Target, a SnoaL-like domain-containing protein from Micrococcaceae: MAIRIITEPNCGNAPRHEITRRFAVALASADTSELELLVSPDAEWDILGKLSCRGIPAIIESAGLSPASVELRVLSVITHGREASIDGEVLYENGHVMNFCHVVRFANAAKTAAITRIRTYQASSNR

Starting design, a 63-residue minibinder: MSFVERIRRRARGVSSAELAEVARVLLEGDEGALSALPERAQRYAYILAEYYSRDELREIAAQ

Folding the sequences together gives this model.
Amino acid sequence: MAIRIITEPNCGNAPRHEITRRFAVALASADTSELELLVSPDAEWDILGKLSCRGIPAIIESAGLSPASVELRVLSVITHGREASIDGEVLYENGHVMNFCHVVRFANAAKTAAITRIRTYQASSNR
Amino acid sequence: MSFVERIRRRARGVSSAELAEVARVLLEGDEGALSALPERAQRYAYILAEYYSRDELREIAAQ
């Protein structure tokens, strides 16, 4: 099922902003093919103080266990060098809302470099 | 399609039996039992607890 994407104005449209936005969408929608395209096979995903995943299979598994996402609202995207951050909200089909920030690191400075590390800060809004 | 079947489709490779066990452990609230789960199952526990209501956990546990 297609996720509705709402992007706040002025989130930028540079290539690295685009890739970072694509990553957040892929993660929220548990899009296996897109995650495998954007994320390095040996990437690490840490949700601060909560859990750590190593490798794309574990990341895909974990993304798939959440409820289906209905809407992703992107509030900001910031990129600099090999790092980027994206924050926003995900609304799930069961009414759950998650406020997130993903800080990602790319393998190198190339615009097509894969993501090698993801640090996520998130908080539920009870709904 | 049932909500549990939707989980199974999104999380390919995750055992229904393992998820049901994790949901049961969460519902019992026994911290010792949670700590005794394999690391992978502890990840599942965090995700299930963070995203699902107790009624939804009961549905998962019934599998």

The site follows a target helix bearing Glu61, Gly64 and Leu65 into a loop of Ser66, Pro67 and Ala68. Alongside lie strands carrying Lys50, Leu51, Tyr92, His96 and Met98, and another loop with Glu93 and Asn94. Nothing here was measured: structures and binding effects alike are computational predictions. Each step mutates the binder and is compared with the running best, initially the starting design.

Step 1 makes R10N and E50Q. The binder's Arg10, in its first helix, hydrogen-bonds to the target's Gly64 and Ser66 backbone; its Glu50, in the fourth, meets target His96, Met98 and Ser124. Does this pair favour binding or disfavour it?

Prediction: Disfavours it. Asn10 loses the hydrogen bonds, probably for lack of reach, and Gln50 only grazes the strands.

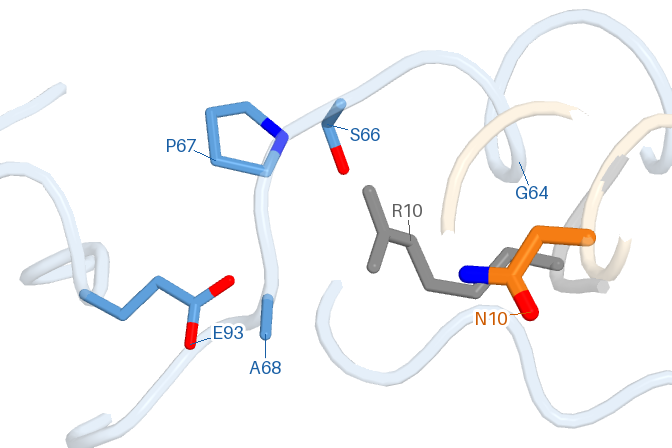
R10N near target Gly64, Ser66 and Pro67, with the old side chain gray, the new one orange and target residues blue. Each close-up shows one of several predicted models, with close polar atoms joined by dashes; the text goes by what most predictions agree on, which may be fewer bonds.

Step 2 makes R6Y and Y51L. The binder's Arg6 forms a salt bridge with target Glu93, while its Tyr51 lies against target Ser66, Pro67, Tyr92 and Met98. Is the result a worse binder than the running best?

Prediction: Yes, it binds worse. Tyr6 trades the salt bridge for contact with target Ala68, and the smaller leucine no longer reaches Met98. Either loss could matter.

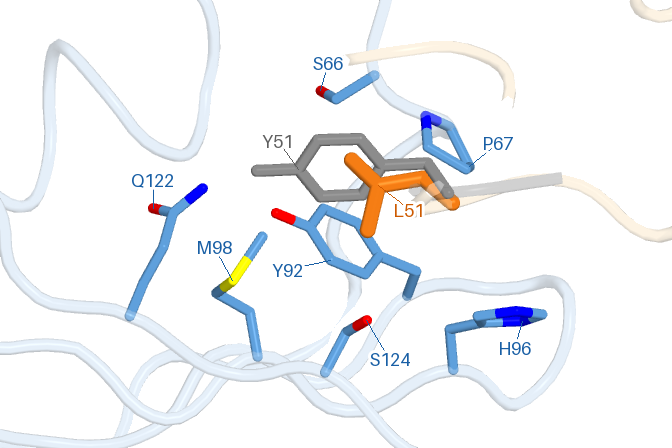
Y51L with target Pro67, Tyr92 and Met98.

Step 3 makes G13T and Y44M. The binder's Gly13, in a loop, just brushes target Glu61; its Tyr44, in the fourth helix, hydrogen-bonds to Glu61 and touches target Leu65. Should these mutations be avoided?

Prediction: No, they boost binding. Thr13 takes over hydrogen bonding to Glu61, while Met44 keeps the nonpolar contact with Leu65. That division of labour may suit the helix. Both mutations are carried forward.

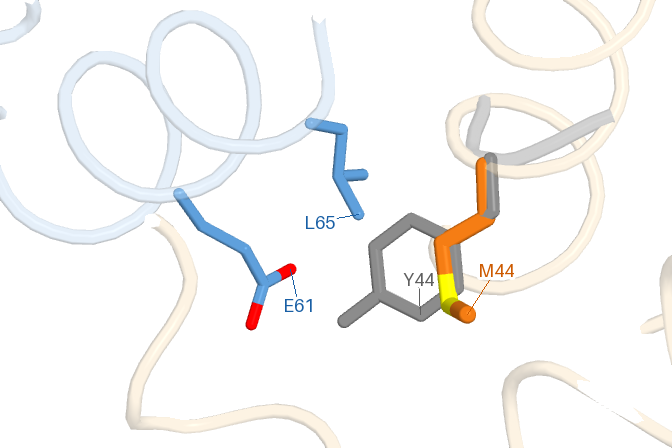
Y44M with target Glu61 and Leu65.

Step 4 makes Y52F and E56K. The binder's Tyr52, in a loop, rests on target Pro67 and hydrogen-bonds to the backbone of Leu65 and Ser66. Its Glu56 skims target Asn94. Do the changes help binding or hurt it?

Prediction: They hurt it badly. Phe52 still meets Pro67 but makes neither hydrogen bond, and Lys56 finds no lasting partner. The missing hydroxyl is a likely cause, though it isn't tested alone.

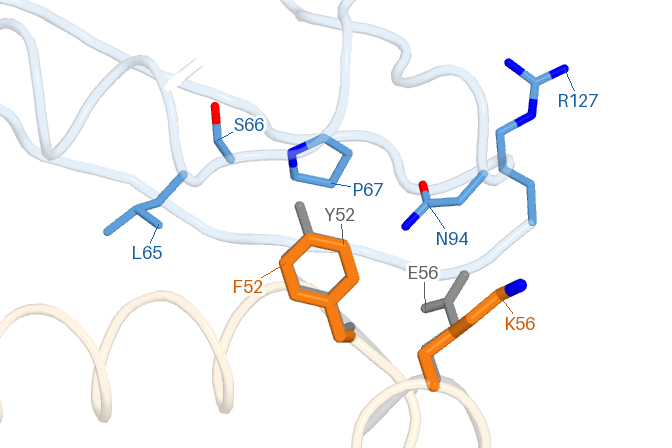
Y52F and E56K near target Leu65, Ser66, Pro67 and Asn94.

Step 5 makes Y51A and Y52V, replacing the binder tyrosines that together cover the target from Leu65 and Pro67 across to Tyr92 and Met98. Does this bind worse than the running best?

Prediction: Yes, far worse. The binder has no reliable modelled position, plausibly because small side chains cannot replace so much aromatic surface.

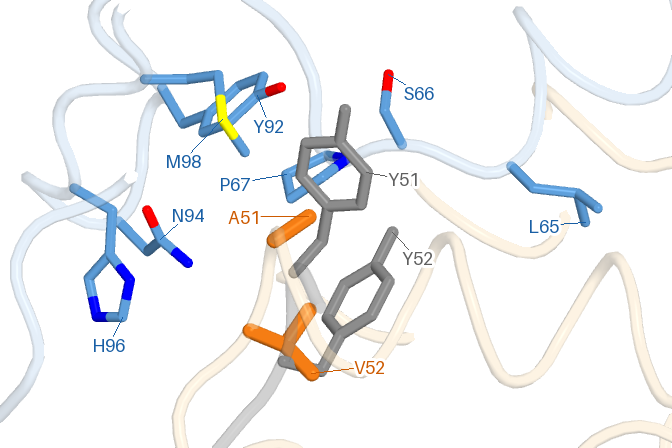
Y51A and Y52V with target Pro67, Tyr92 and Met98.

Step 6 makes R6G and Y52R. The binder's Arg6 pairs with target Glu93, and its Tyr52 bonds to the target's backbone just before Pro67. Is this a pair to avoid?

Prediction: Yes, binding drops sharply. The binder's placement is again uncertain. Glycine cannot form a salt bridge, and flexible arginine may be a poor stand-in for a rigid ring.

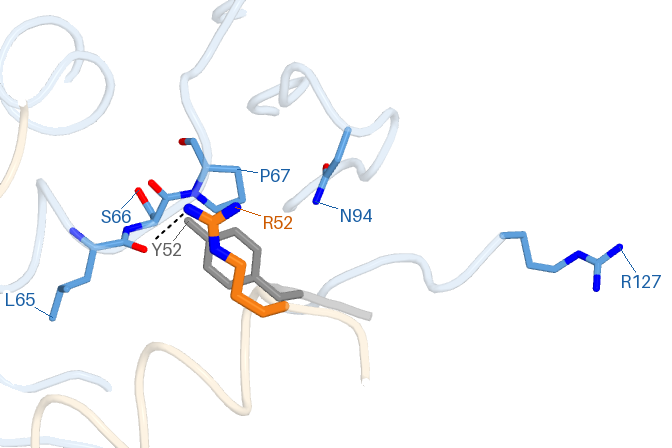
Y52R near target Leu65, Ser66 and Pro67.

Step 7 makes A41L and Y46I in the binder's fourth helix. Ala41 has no regular partner; Tyr46 touches the target's Ile47, Lys50 and Leu51 and hydrogen-bonds to its Gln122. Is binding favoured or disfavoured?

Prediction: Favoured. Ile46 keeps only the contacts with Lys50 and Leu51, Leu41 stays off the target, and the binder's Glu56 regains a hydrogen bond to target Asn94. A compact hydrophobe may suit this strand, or leucine may steady the binder's fold. Both mutations join the running best.

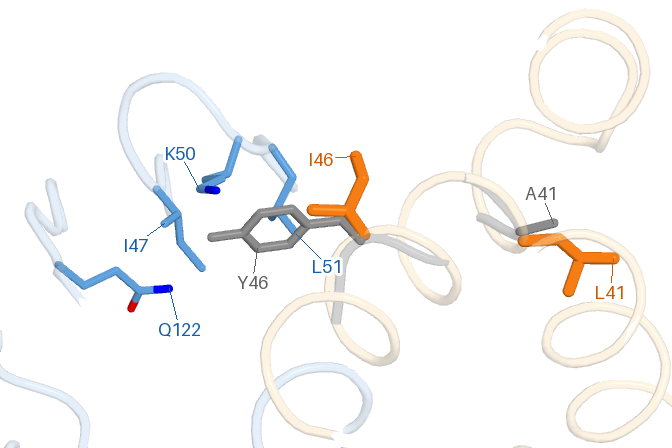
Y46I and A41L with target Ile47, Lys50, Leu51 and Gln122.

Step 8 makes V22A and R24K in the binder's second helix, where neither residue keeps contact with the target. Is the new design a worse binder than the running best?

Prediction: Yes, it binds worse. The replacements also stay clear of the target. The binder's Arg43 gains a salt bridge to target Glu61 and its Tyr51 loses a backbone hydrogen bond to Asn94, which suggests an indirect effect.

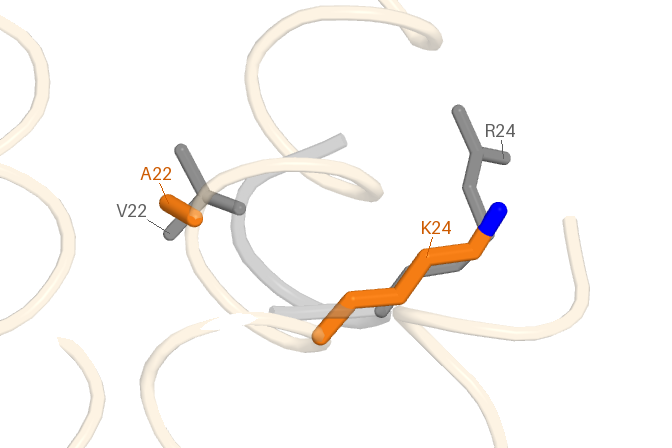
V22A and R24K, with no target residue close enough to draw.

Step 9 combines V22A with S35E in the binder's third helix, another position away from the interface. Should this combination be avoided?

Prediction: Yes, binding drops. Neither new residue meets the target, and polar contacts are gained elsewhere, so the interface doesn't explain it. Losing Val22, common to this step and the previous one, may loosen the binder's fold.

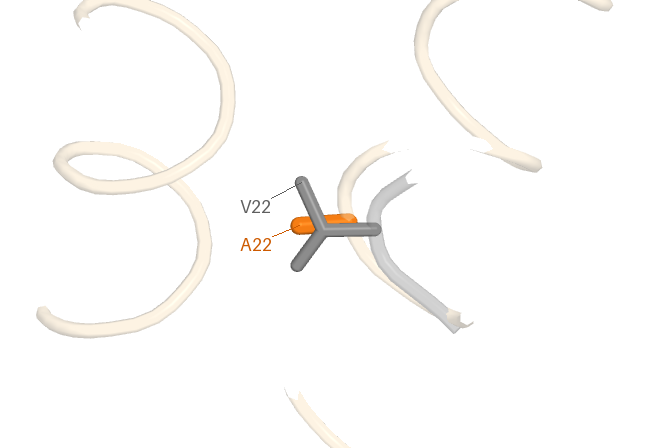
V22A, with no target residue near enough to show.

Step 10 makes R10E and M44Y. The binder's Arg10 bonds to the target's Gly64 and Ser66 backbone, and its Met44 leans on target Leu65. Does the pair favour binding or disfavour it?

Prediction: Strongly disfavours it. The restored Tyr44 hydrogen-bonds to target Glu61, but Glu10 cannot donate hydrogen bonds to backbone carbonyls. The binder's Arg6 takes over that role, apparently without making up the loss.

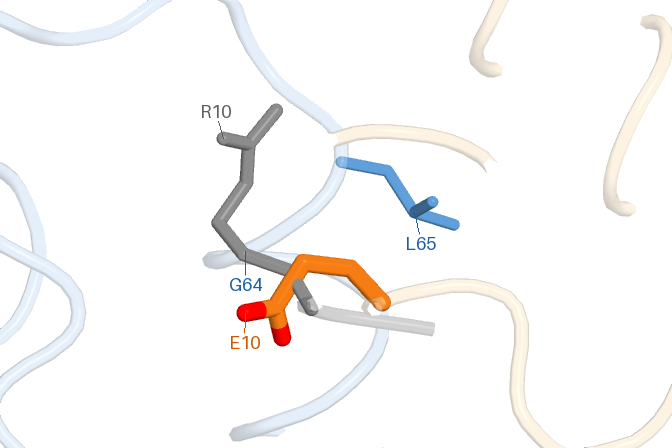
R10E near target Gly64 and Leu65, with the old binder laid onto the new pose.

Step 11 makes R10F and R40K. The binder's Arg10 lies along the target's Gly64 to Ala68 stretch, and its Arg40 forms a salt bridge with target Glu61. Is binding worse than in the running best?

Prediction: Yes, much worse. Phe10 settles against target Ala30, Ile60 and Gly64, Lys40 drops the salt bridge, and the binder's Arg6 leaves Glu93 for the backbone. Nonpolar contact seems a poor exchange for these polar links.

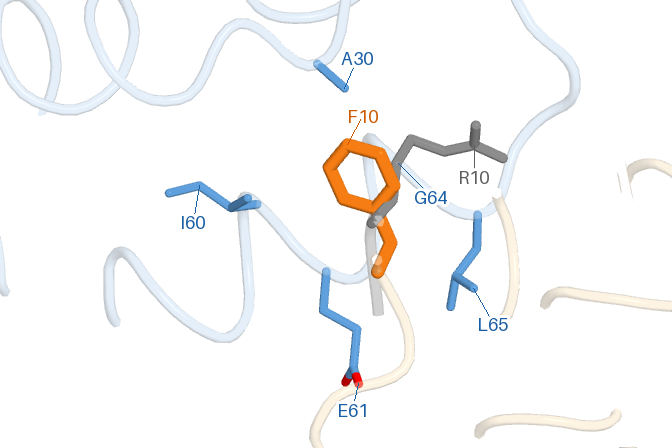
R10F with target Ala30, Ile60 and Gly64, the old binder overlaid on the new pose.

Step 12 makes L19P and Y52K. The binder's Leu19, in its second helix, lightly touches target Leu65; its Tyr52 engages Leu65, Ser66 and Pro67. Are these mutations best avoided?

Prediction: Yes, binding falls steeply. No dependable arrangement of the complex emerges. Proline may disrupt the helix, and lysine lacks tyrosine's ring and hydroxyl.

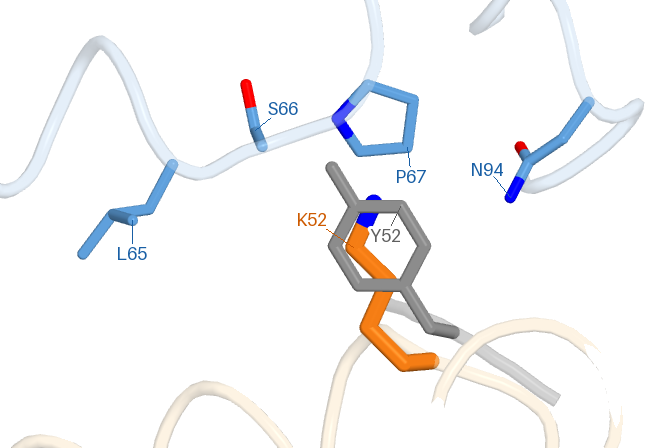
Y52K near target Leu65, Ser66 and Pro67, with the variant laid onto the earlier design's pose.

Step 13 makes R10M and Y51V. The binder's Arg10 holds the target's backbone, while its Tyr51 spans target Ser66, Pro67, Tyr92, His96 and Met98. Does this help binding or hurt it?

Prediction: It hurts greatly. Met10 only brushes target Ala30, and Val51 keeps Pro67 and Tyr92 but loses Ser66, His96 and Met98. Methionine probably lacks the needed donors, and valine the size.

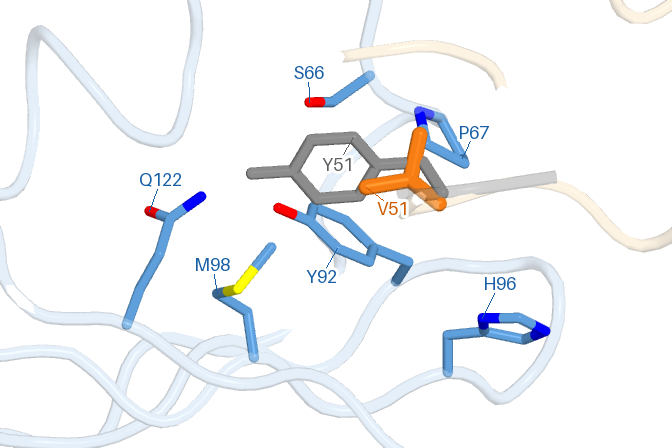
Y51V with target Pro67, Tyr92, His96 and Met98.

Step 14 makes I7L and A11S. The binder's Ile7 skims target Gly64 and Leu65, and its Ala11, just past the first helix, sits against both. Is this a worse binder than the running best?

Prediction: Yes, it binds worse. Leu7 gains contact with Leu65, while Ser11 gives it up and hydrogen-bonds to the Gly64 backbone. This spot may prefer a plain methyl group.

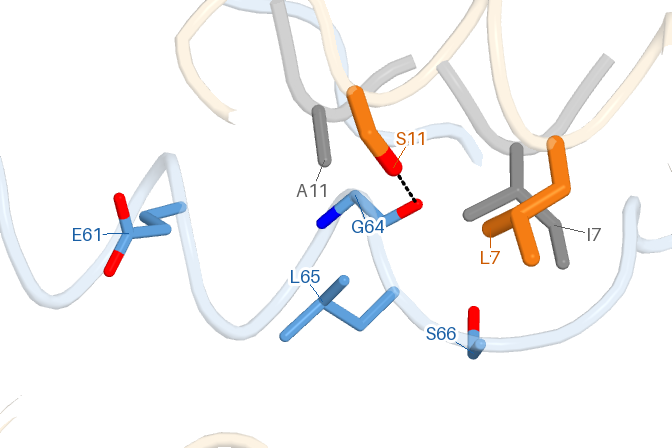
A11S and I7L near target Gly64 and Leu65.

Step 15 makes R6Y and Y52H. The binder's Arg6 pairs with target Glu93, and its Tyr52 bonds to the backbone of target Leu65 and Ser66. Should the pair be avoided?

Prediction: Yes, binding drops sharply. Tyr6 again swaps the salt bridge for Ala68. His52 keeps Pro67 and the bond to Leu65 but misses Ser66, perhaps because it is shorter.

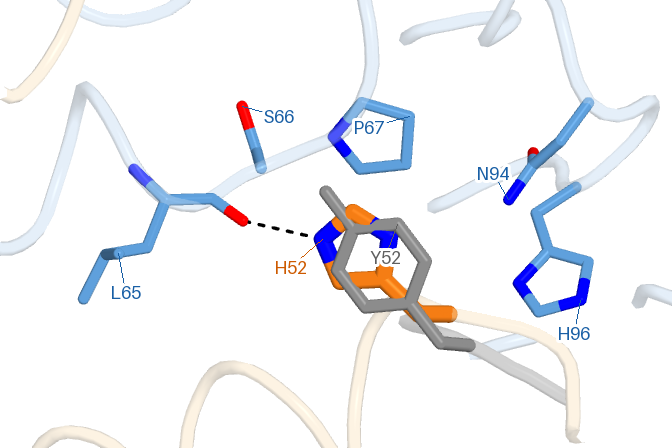
Y52H with target Leu65, Ser66 and Pro67.

Step 16 makes A11S and Y51S. The binder's Ala11 nestles against target Gly64 and Leu65, and its Tyr51 bridges target Pro67 and the strands. Is binding favoured or disfavoured?

Prediction: Heavily disfavoured. Ser11 bonds to the target's Glu61 backbone and leaves Leu65. Ser51 retains Pro67 and makes a backbone bond to His96 but loses Tyr92 and Met98, suggesting that a hydroxyl cannot replace the ring.

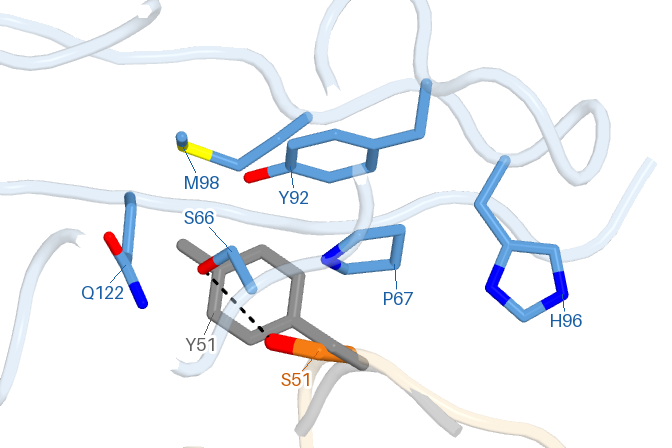
Y51S with target Pro67, Tyr92, His96 and Met98.

Step 17 makes R10K and A11D, changing neighbouring binder residues that both touch target Gly64, with Arg10 also bonding to Ser66 and Ala11 meeting Leu65. Does the result bind worse than the running best?

Prediction: Yes, it binds worse. Lys10 keeps the backbone bond to Ser66 but not to Gly64. Asp11 brings a negative charge close to target Glu61, probably repelling it, and the binder's Thr13 loses its bond there.

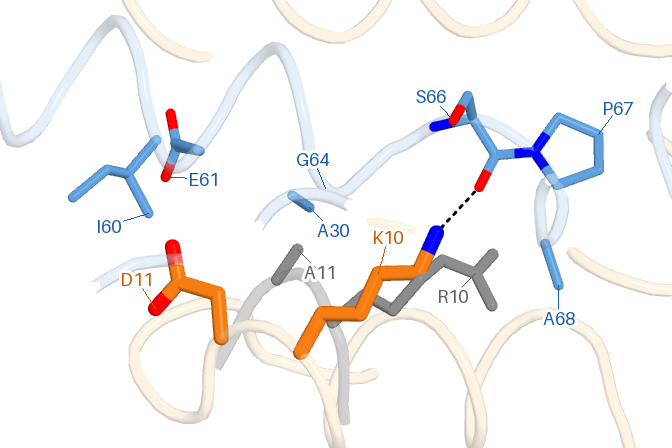
R10K and A11D near target Glu61, Gly64 and Ser66.

The best design overall comes from step 7 and carries G13T, A41L, Y44M and Y46I. It is predicted to bind far better than the start, with a confidently modelled interface.

Final design: MSFVERIRRRARTVSSAELAEVARVLLEGDEGALSALPERLQRMAIILAEYYSRDELREIAAQ

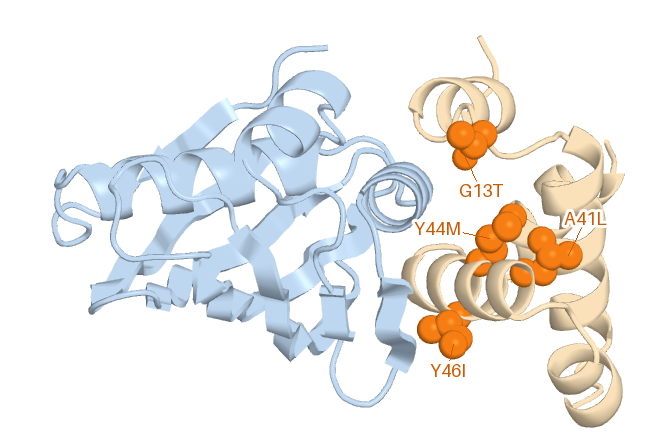
The final complex, with the target pale blue, the binder pale orange and side chains that differ from the start as orange spheres.

Every step changed two residues, so preferences at single positions are inferences. Above all, the predictions favour a binder that grips the target's Gly64 to Pro67 stretch: arginine at binder position 10 and tyrosine at 52 to hydrogen-bond to its backbone, and tyrosine at 51 to fill the space between Pro67, Tyr92 and Met98. Every design that replaced one of these fared worse.

Around that core, they favour binder Arg6 opposite target Glu93, and binder Thr13 and Arg40 as partners for target Glu61. Nonpolar side chains appear to suit the target's leucines, with binder Ala11 and Met44 against Leu65, Ile46 against Leu51, and Ile47 touching both. The predictions argue against polar or acidic residues at binder position 11, smaller side chains at 51, and, more tentatively, proline at 19 or trimming Val22, even though it lies away from the target.